# An antibody Fv against a Roseovarius DUF1330 domain

This site poses a problem of mixed chemistry. A binder has to cover a hydrophobic patch between a helix and several strands, while accommodating the acidic and basic side chains around its rim. The target is a DUF1330 domain-containing protein from Roseovarius.

Target sequence: MGARAPHTASQPHQRLKKEVSMSTVMLSQITVKDPEKFQDYLGKSKSVAGRYGAELLYAGQVQDVLHGTPVAHRMIVMVRFPDRAALRGWFDDPEYKAIVPLREAASDQVLVAYSDAS

Starting Fv: VH: EVQLVESGGGLVKPGGSLRLSCAASGFDFDKYAMSWVRQTPEKRLEWVATIRSSGKNKYFPDSVQGRFTISRDNAKNSLYLQMNSLRAEDTAVYYCARANNYYGRPETPSWGQGTTVTVSS VL: DIVMTQTPLSLSVTPGQPASISCKSSQSVKNFLIFDVLNWYLQKPGQSPQLLIYLASNRASGVPDRFSGSGSGTDFTLKISRVEAEDVGVYYCLQELSYPLTFGGGTKVEIK

Backbone model:
């Protein structure tokens, strides 16, 4: 195992949207309480987040539990920001703050920021 | 248990009017968009109207726009469809439908049993 | 308008054998969260339509695991791994991405 080329398949495939090593990912874990308000929240939140370079990476719902005790929230949304400052700028934006009451009426969420290991 | 019970169907002549009602129970009616969907004698399903939970936003296909009106009374858990200038092609079974929660798991049937509208001379 | 095309129009299946139904949309049905807003309904004889599959691949509550949905964007498939007598009826796909909401033409499933 130790004599192989790097375990990461480092390829020089230089596409603009493939450089994620210095980015920040936000994971939202969500229980939706009011689906109609939640759709409204998503639209408004996306508009603000777009000004900070946000890119949706994934959204999904729990289908199966493969191991362990499932978390309370059954939906996840993963968003990439260019860096931590962009994510913080979005989260603290007065326009986003103005839609927080809608977020709380529509859902229960845990929002956590992650940085890549590099 | 979610229940949706349609009423008000019947036989009407072309150009006539009819008002359908849907009584809802077993869920928080005022938190859901509601729709009417019709099934033609040929068994095609056609969406007819949607109204958002507050009653302010309403949507219709071109085939009924200007002839049909949708409304709701959240205090009475009731949905309505006013159908004017009826045509033979409006003949169908009309179903009341609750919007599905796509962000959670739908747990109950979201359509009623239907009420029949026949437009014939 | 998004046109939904179902094939086949009818399907006659020996009990216990698999069945497969196709639904194709004229445009993508993905929303901005990349969910495919494509549902499958079954209308059993004498009943109103009932939800089987939502967002392309999720079974509604109480739906047996012999039903599965797959596909993305414009091409969707409903599979029944082993058809049972209670599965007889007409299957419809529905897109709810954009107004007007549109159904496929239906696929009648019978036991032969």
């Amino acid at each position: 195992m130790g004599a192989r080329a790097p375990h990461t398949a480092s390829q020089p495939h230089q596409r603009l949207k493939k450089e994620v090593s210095m980015s920040t990912v936000m994971l939202s874990q969500i229980t939706v309480k009011d689906p109609e308000k939640f759709q409204d929240y998503l639209g408004k939140s996306k508009s603000v987040a777009g000004r900070y370079g946000a890119e949706l990476l994934y959204a999904g719902q729990v289908q199966d539990v493969l191991h362990g005790t499932p978390v309370a929230h059954r939906m996840i949304v993963m968003v990439r920001f260019p860096d931590r400052a962009a994510l913080r700028g979005w989260f603290d934006d007065p326009e986003y703050k103005a839609i927080v009451p809608l977020r709380e009426a529509a859902s229960d969420q845990v929002l956590v920021a992650y940085s890549d290991a590099s | 248990e979610v229940q949706l019970v349609e009423s008000g169907g019947g036989l009407v002549k072309p150009g006539g009017s009819l008002r359908l009602s849907c009584a809802a129970s077993g869920f928080d009616f005022d938190k859901y968009a509601m729709s009417w969907v019709r099934q033609t004698p040929e068994k095609r399903l056609e969406w007819v109207a949607t109204i958002r939970s507050s009653g302010k936003n309403k949507y219709f296909p071109d085939s009924v726009q200007g002839r049909f009106t949708i409304s709701r009374d959240n205090a009475k858990n009731s949905l309505y469809l006013q159908m004017n200038s009826l045509r033979a092609e409006d003949t169908a079974v009309y179903y009341c439908a609750r919007a599905n929660n796509y962000y959670g798991r739908p747990e109950t049937p979201s359509w009623g049993q239907g009420t029949t509208v026949t437009v014939s001379s | 308008d998004i046109v939904m095309t179902q094939t086949p129009l009818s399907l006659s299946v020996t009990p216990g054998q698999p069945a497969s139904i196709s639904c194709k949309s004229s445009q993508s049905v993905k929303n901005f969260l990349i969910f495919d807003v494509l549902n499958w309904y079954l209308q059993k004889p004498g009943q109103s339509p009932q939800l089987l599959i939502y967002l392309a691949s999720n079974r509604a509550s109480g739906v047996p695991d012999r039903f599965s949905g797959s596909g993305s964007g414009t091409d969707f498939t409903l599979k029944i791994s082993r058809v049972e007598a209670e599965d007889v009826g007409v299957y419809y796909c529905l897109q709810e991405l954009s107004y007007p909401l549109t159904f496929g033409g239906g696929t009648k499933v019978e036991i032969k």

Every structure and binding effect described here is computed, not measured. Binder residues carry H: or L: for the heavy or light chain and are numbered sequentially along each chain; target residues have no prefix. Each candidate is made from, and compared with, the best design so far, called the parent.

## The contacts with L56 and E36

The first candidate makes L:I34R, replacing a CDR-L1 isoleucine that packs against L56. It scores above the starting design and becomes the parent. Arginine keeps the packing and adds a hydrogen bond to the L56 backbone, while H:Y103 gains a backbone hydrogen bond to Q61. The long side chain probably suits this edge because its stem is greasy and its tip is a donor.

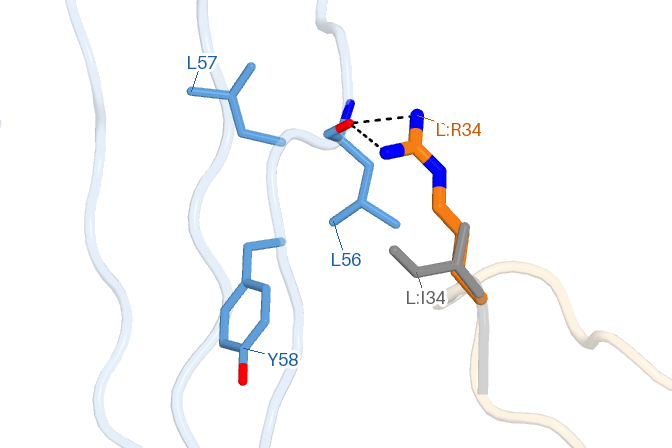
L:I34R beside L56, L57 and Y58, with the old side chain gray, the new one orange and target residues blue. Dashes in these pictures mark polar contacts in a single prediction; the text counts only contacts that most of the models share.

Next, H:A33Y enlarges a CDR-H1 alanine that only grazes E36. The edit is expected to hurt and is dropped. The tyrosine lies against E36 without a hydrogen bond, though that alone does not explain the loss.

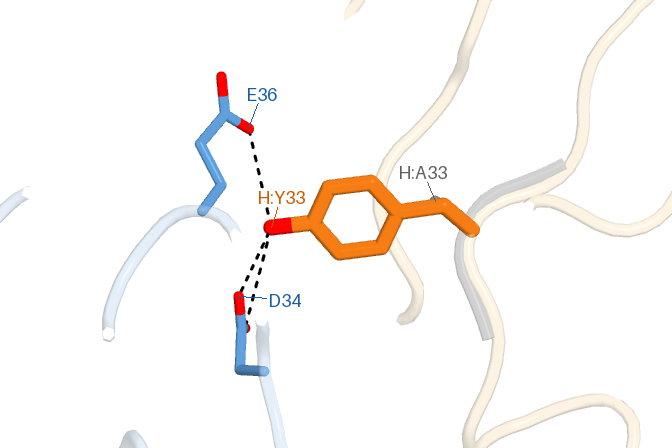
H:A33Y near D34 and E36, with the old binder laid onto the new pose.

## CDR-H3 and CDR-L1 across the hydrophobic patch

Candidate 3 combines H:G104F, L:R34G and L:F35M. The glycine lies loosely by Q61 and R74, the arginine holds L56, and the phenylalanine covers A59, G60 and M75. By the model, this design is much less likely to bind. L:G34 has no steady contact, L:M35 merely brushes A59 and M75, and H:F104 hardly reaches Q61. Loosening CDR-L1 from the strands is a plausible cause, but the edits are not separated.

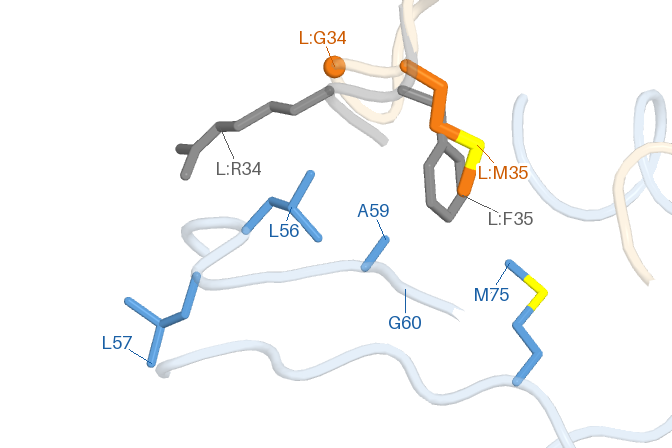
L:F35M and L:R34G with L56, L57, A59, G60 and M75.

H:Y32I and H:Y103L exchange a tyrosine resting on P35 and another that spans V32, F38, L42 and M75. The pair scores below the parent. Isoleucine still meets P35, but leucine keeps only V32 and M75, and the backbone bond to Q61 goes. The shorter side chain seems unable to bridge strands and helix.

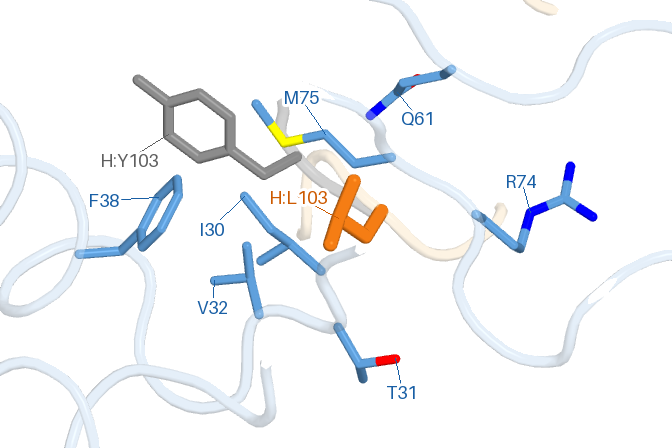
H:Y103L among V32, F38, Q61 and M75.

Candidate 5 carries H:Y32A, H:G104E and H:T108N, changing the tyrosine on P35, the glycine near Q61 and R74, and a threonine with no steady contact. Together they are expected to help, and all are carried forward. H:E104 and H:N101 now hydrogen-bond to the V32 backbone, H:Y103 gains P35 packing and a hydrogen bond to Q39, and H:R105 no longer crowds the like-charged R74. H:A32 only skims E36, and H:N108 stays clear. Better polar pairing along the strand edge may underlie the gain, although no single edit can claim it.

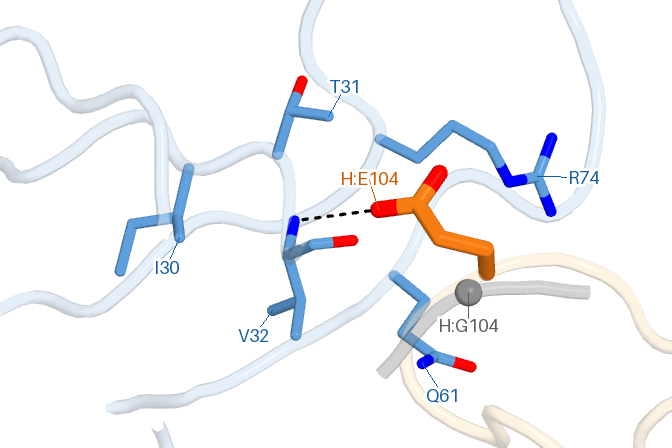
H:G104E beside T31, V32, Q61 and R74.

## The V32 backbone and the helix

H:N101D and H:E104P replace the residues bonded to V32. With them come L:Y54R, at a framework tyrosine just touching Q61 and R74, and L:S57M, at a serine without steady contact. This candidate scores far below the parent. The pose shifts, the V32 bonds vanish, and H:Y103 loses F38 and its bond to Q39; neither new light-chain residue engages. Aspartate lacks asparagine's side-chain donor and proline cannot hydrogen-bond through its ring, which may explain the release.

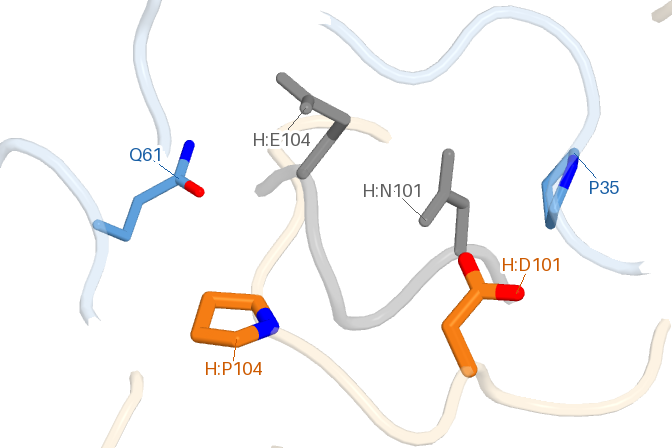
H:E104P and H:N101D near P35 and Q61, with the old binder laid onto the new pose.

Candidate 7 changes the same V32 partners through H:N101F and H:E104F. It adds H:Y102I, where the backbone bonds to Q61, and L:F32D, where the ring lies on L42 and K46. The model makes it less likely to bind. H:I102 preserves the Q61 bond, L:D32 forms a salt bridge with K46, and H:F104 settles on K33 and P35, but H:F101 finds no steady partner. The new contacts apparently do not repay the lost bonds to V32.

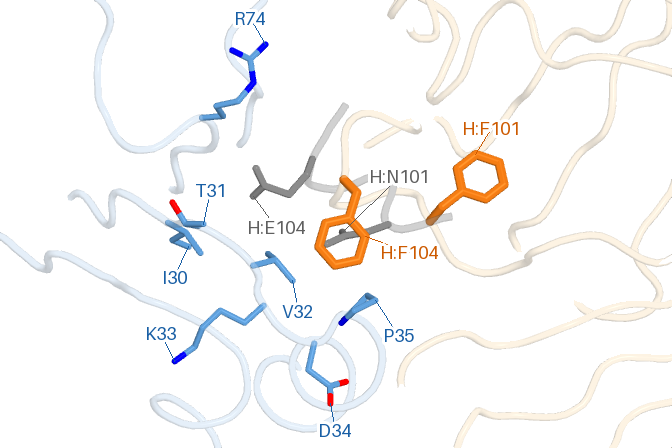
H:E104F and H:N101F near V32, K33 and P35.

H:A33Y and L:F32D return in candidate 8, alongside H:N57K and L:V37L. In the parent, H:A33 bonds to E36 through its backbone, L:F32 lies on L42 and K46, and the other two make no steady contact. The combination scores above the parent and replaces it. In a shifted pose, H:Y33 packs on D34 and E36 and hydrogen-bonds to D34, while L:D32 pairs with K46 and bonds to the G43 backbone. L:N31 picks up Q39, which L:L37 grazes; H:K57 stays free. Both returning edits appeared in losing candidates, so their value probably depends on pose and neighbours.

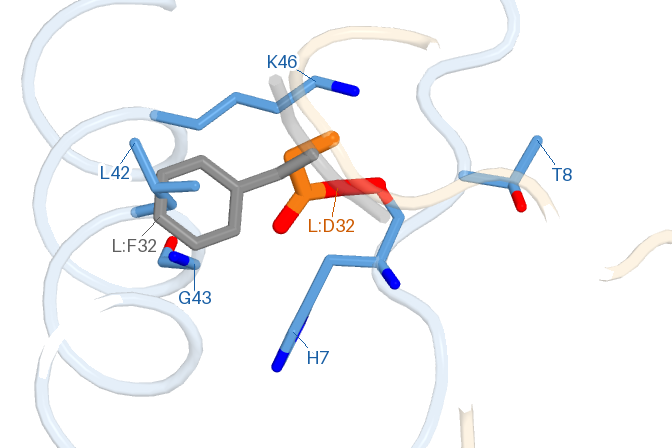
L:F32D beside L42, G43 and K46, with the old binder laid onto the new pose.

Candidate 9 pairs H:Y102I, at a tyrosine now resting on P35, with L:Y99W, at a CDR-L3 tyrosine that packs on and hydrogen-bonds to E36. It is more likely to bind, by the model, and becomes the parent. Tryptophan keeps both interactions, and isoleucine only brushes Q61. H:R52 actually loses its E36 salt bridge and approaches the like-charged K37, so the contacts leave this gain unexplained.

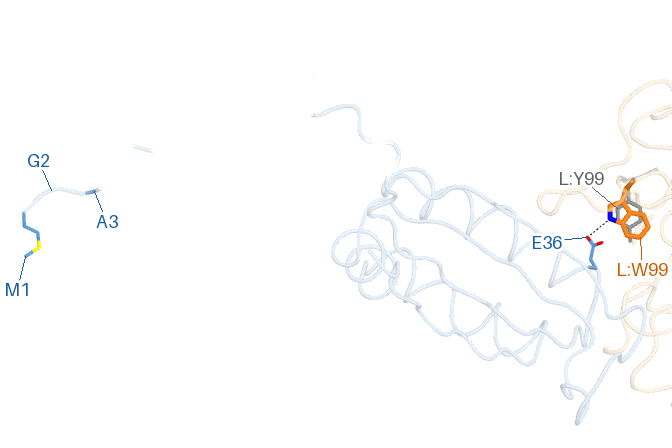
L:Y99W beside E36 and the target's M1, G2 and A3.

## Around F38 and L42

Candidate 10 makes H:Y59H, H:N101R, H:Y103M and L:L33F. H:Y59 barely meets E36, H:N101 holds the V32 backbone, H:Y103 spans the patch, and L:L33 nests among F38, L42, A59 and V77. The set is expected to hurt badly. No reliable pose emerges, so there are no new contacts to read; disturbing several central residues together may be too much.

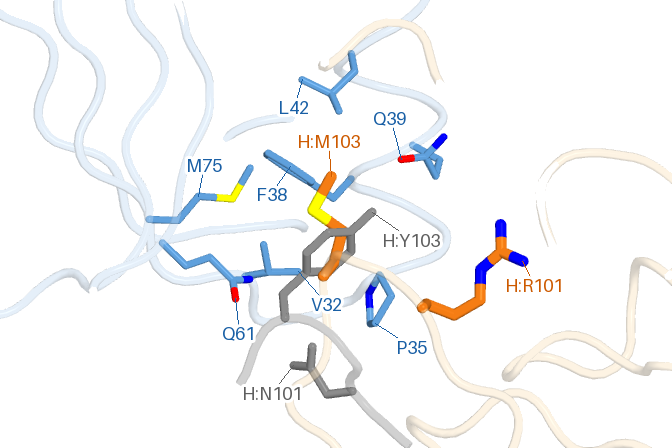
H:Y103M and H:N101R with V32, P35, F38, Q39 and M75.

H:R105Y removes an arginine that is again close to R74, while L:L33D changes the nested leucine. The design scores far below the parent, and the model cannot place it with confidence. Burying a carboxylate among hydrophobic side chains is the likelier culprit, although the tyrosine is not tested alone.

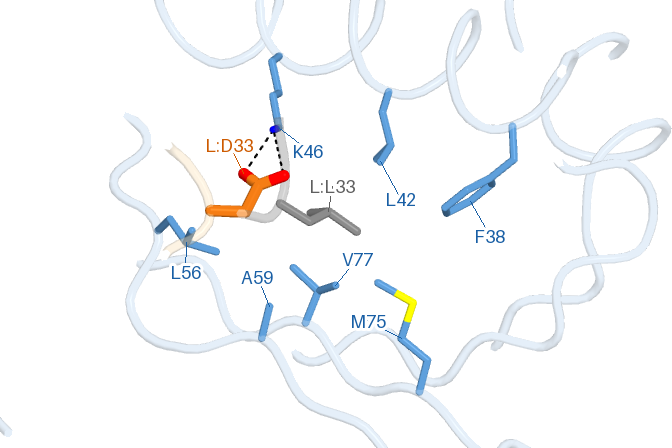
L:L33D among F38, L42, A59 and V77.

## The polar rim

Candidate 12 makes H:Y33S, at the tyrosine on D34 and E36, and L:L37M, at the leucine grazing Q39. The model judges it less likely to bind. Serine hydrogen-bonds to E36 but misses D34, methionine has no steady contact, and the pose moves, separating L:N31 from Q39. A new salt bridge from H:R52 to D40 apparently does not compensate.

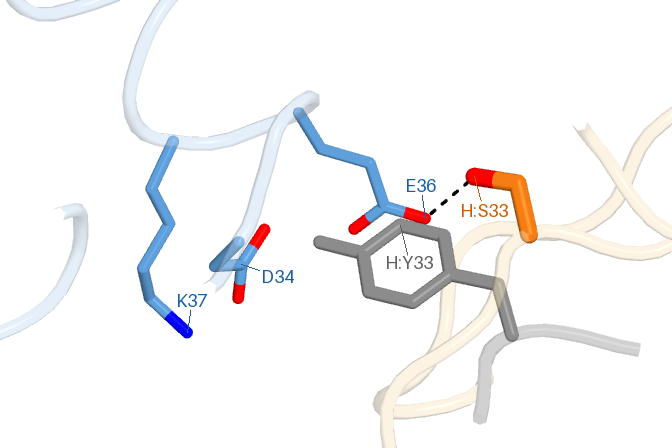
H:Y33S beside D34, E36 and K37.

L:Y54M alone replaces the framework tyrosine, now only just touching R74. It is expected to hurt a great deal. Methionine makes no steady contact and, despite new bonds elsewhere, H:E104 loses T31 and V32 and H:Y103 its bond to Q39. The ring may therefore act indirectly, by supporting CDR-H3.

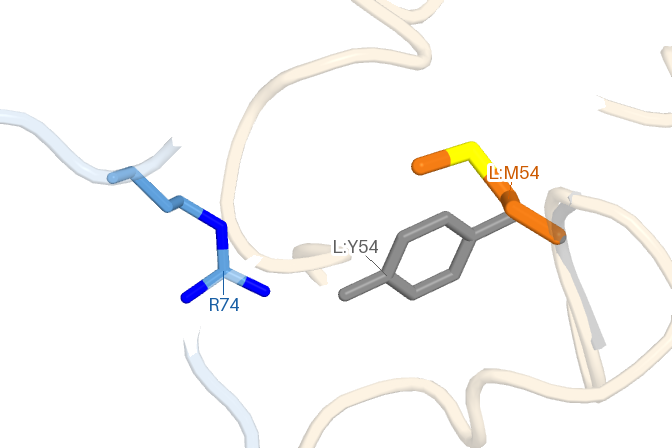
L:Y54M near R74.

Candidate 14 combines H:E104Q, L:R34Y and L:L97E, at residues that respectively hold T31 and V32, hold L56, and skim Q39. It scores well below the parent. Glutamine retains the V32 bond but not the T31 packing, tyrosine packs on L56 without bonding to its backbone, and L:E97 still only skims Q39. The pose shifts and L:N31 lets go of Q39, so the cost may be spread over several contacts.

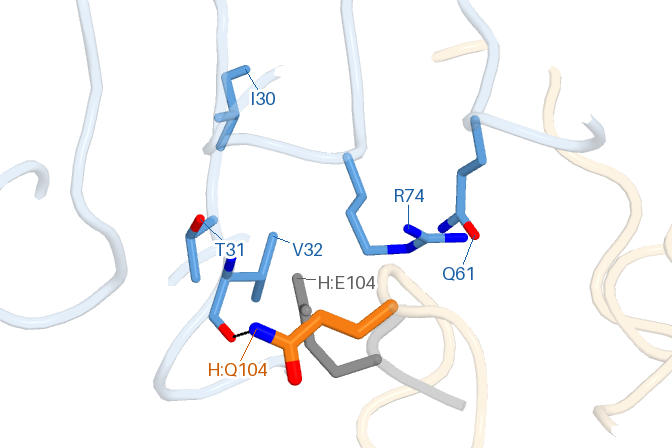
H:E104Q with T31, V32, Q61 and R74.

## CDR-L1 against the strands

H:Y59T, L:Y54W and L:L97V alter residues that lightly touch E36, R74 and Q39, and L:L33F accompanies them at the leucine among F38, L42, A59 and V77. By the model, binding becomes much less likely. The three peripheral positions lose their contacts, and phenylalanine trades F38 for L56 and M75. The pose shifts and H:N101 loses its V32 bond, perhaps because the larger ring displaces the Fv.

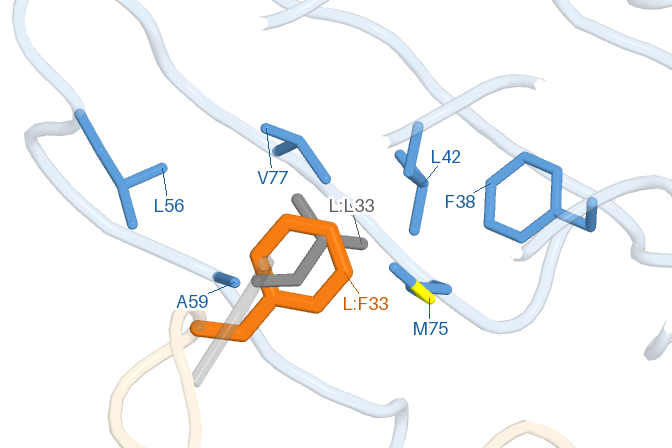
L:L33F among F38, L42, L56, A59, M75 and V77.

Candidate 16 makes H:R105E beside R74, H:P109G at a proline without steady contact, L:F35M over A59, G60, Q61 and M75, and L:W99Y at E36. These edits are expected to hurt considerably. H:E105 forms no salt bridge with R74, H:G109 stays clear, and L:Y99 keeps its hold on E36. Methionine gives up Q61, and L:N31 loses Q39. Thinner packing or a floppier CDR-H3 could be responsible.

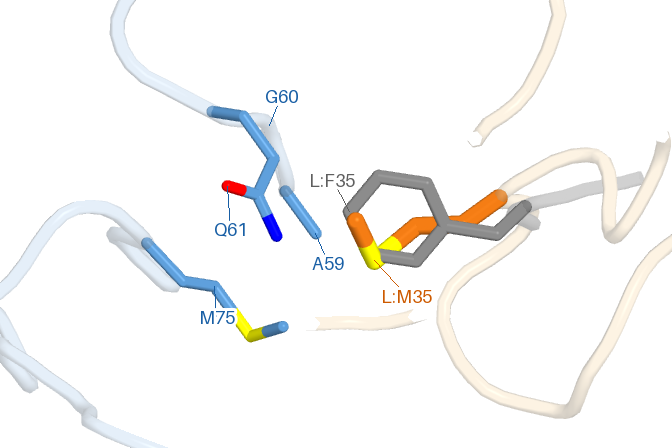
L:F35M over A59, G60, Q61 and M75.

L:L33F is then tried alone, again replacing the leucine that meets F38, L42, A59 and V77. It scores far below the parent. The ring reaches L56 and M75 but leaves F38, and the pose shift pulls H:Y33 off D34. This edit is enough for a large predicted loss, which suggests that shape matters here as well as hydrophobicity.

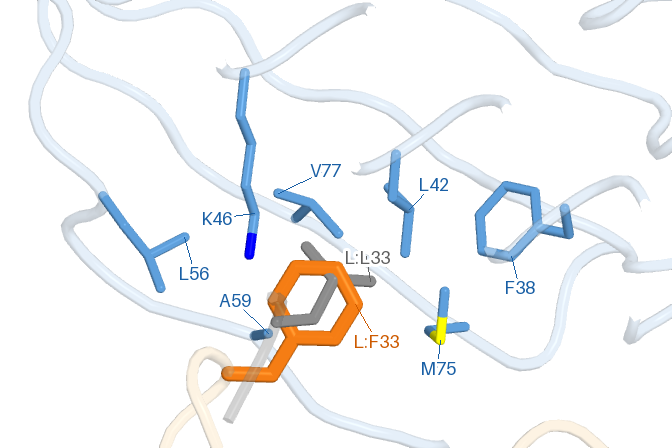
L:L33F with F38, L42, K46, L56, A59, M75 and V77.

## What the target asks of a binder

The best design is candidate 9, which scores far above the start and has a confidently predicted interface. It carries H:Y32A, H:A33Y, H:N57K, H:Y102I, H:G104E, H:T108N, L:F32D, L:I34R, L:V37L and L:Y99W.

Final Fv: VH: EVQLVESGGGLVKPGGSLRLSCAASGFDFDKAYMSWVRQTPEKRLEWVATIRSSGKKKYFPDSVQGRFTISRDNAKNSLYLQMNSLRAEDTAVYYCARANNIYERPENPSWGQGTTVTVSS VL: DIVMTQTPLSLSVTPGQPASISCKSSQSVKNDLRFDLLNWYLQKPGQSPQLLIYLASNRASGVPDRFSGSGSGTDFTLKISRVEAEDVGVYYCLQELSWPLTFGGGTKVEIK

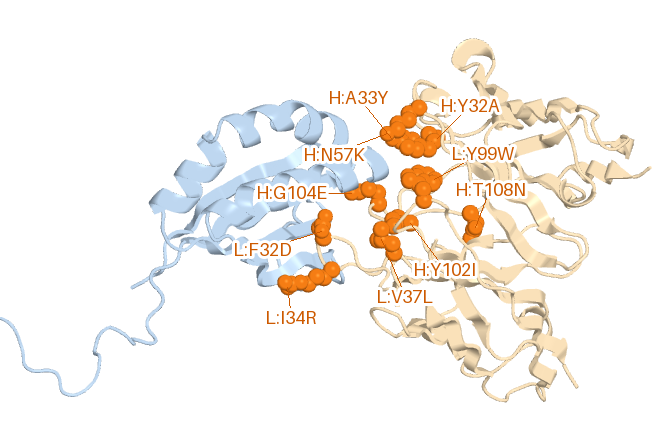
The whole final complex, with the target pale blue, the binder pale orange and side chains that differ from the start as orange spheres.

The predictions favor a closely fitted hydrophobic centre: tyrosine at H:103 across V32, P35, F38 and M75, leucine at L:33 against F38 and L42, and phenylalanine at L:35 over A59 and G60. Around it, they favor polar side chains that reach the target's backbone, with H:N101 and H:E104 at V32 and L:R34 at L56. In the final pose the rim takes an acid at L:32 for K46, an amide at L:31 for Q39, and hydrogen-bonding aromatics at H:33 and L:99 for D34 and E36, though the evidence for these comes from combined edits.

The model argues against a ring or a charge at L:33, smaller residues at H:103, and giving up the backbone hydrogen bonds. It also favors keeping L:Y54, whose slight contact with the target understates its predicted importance.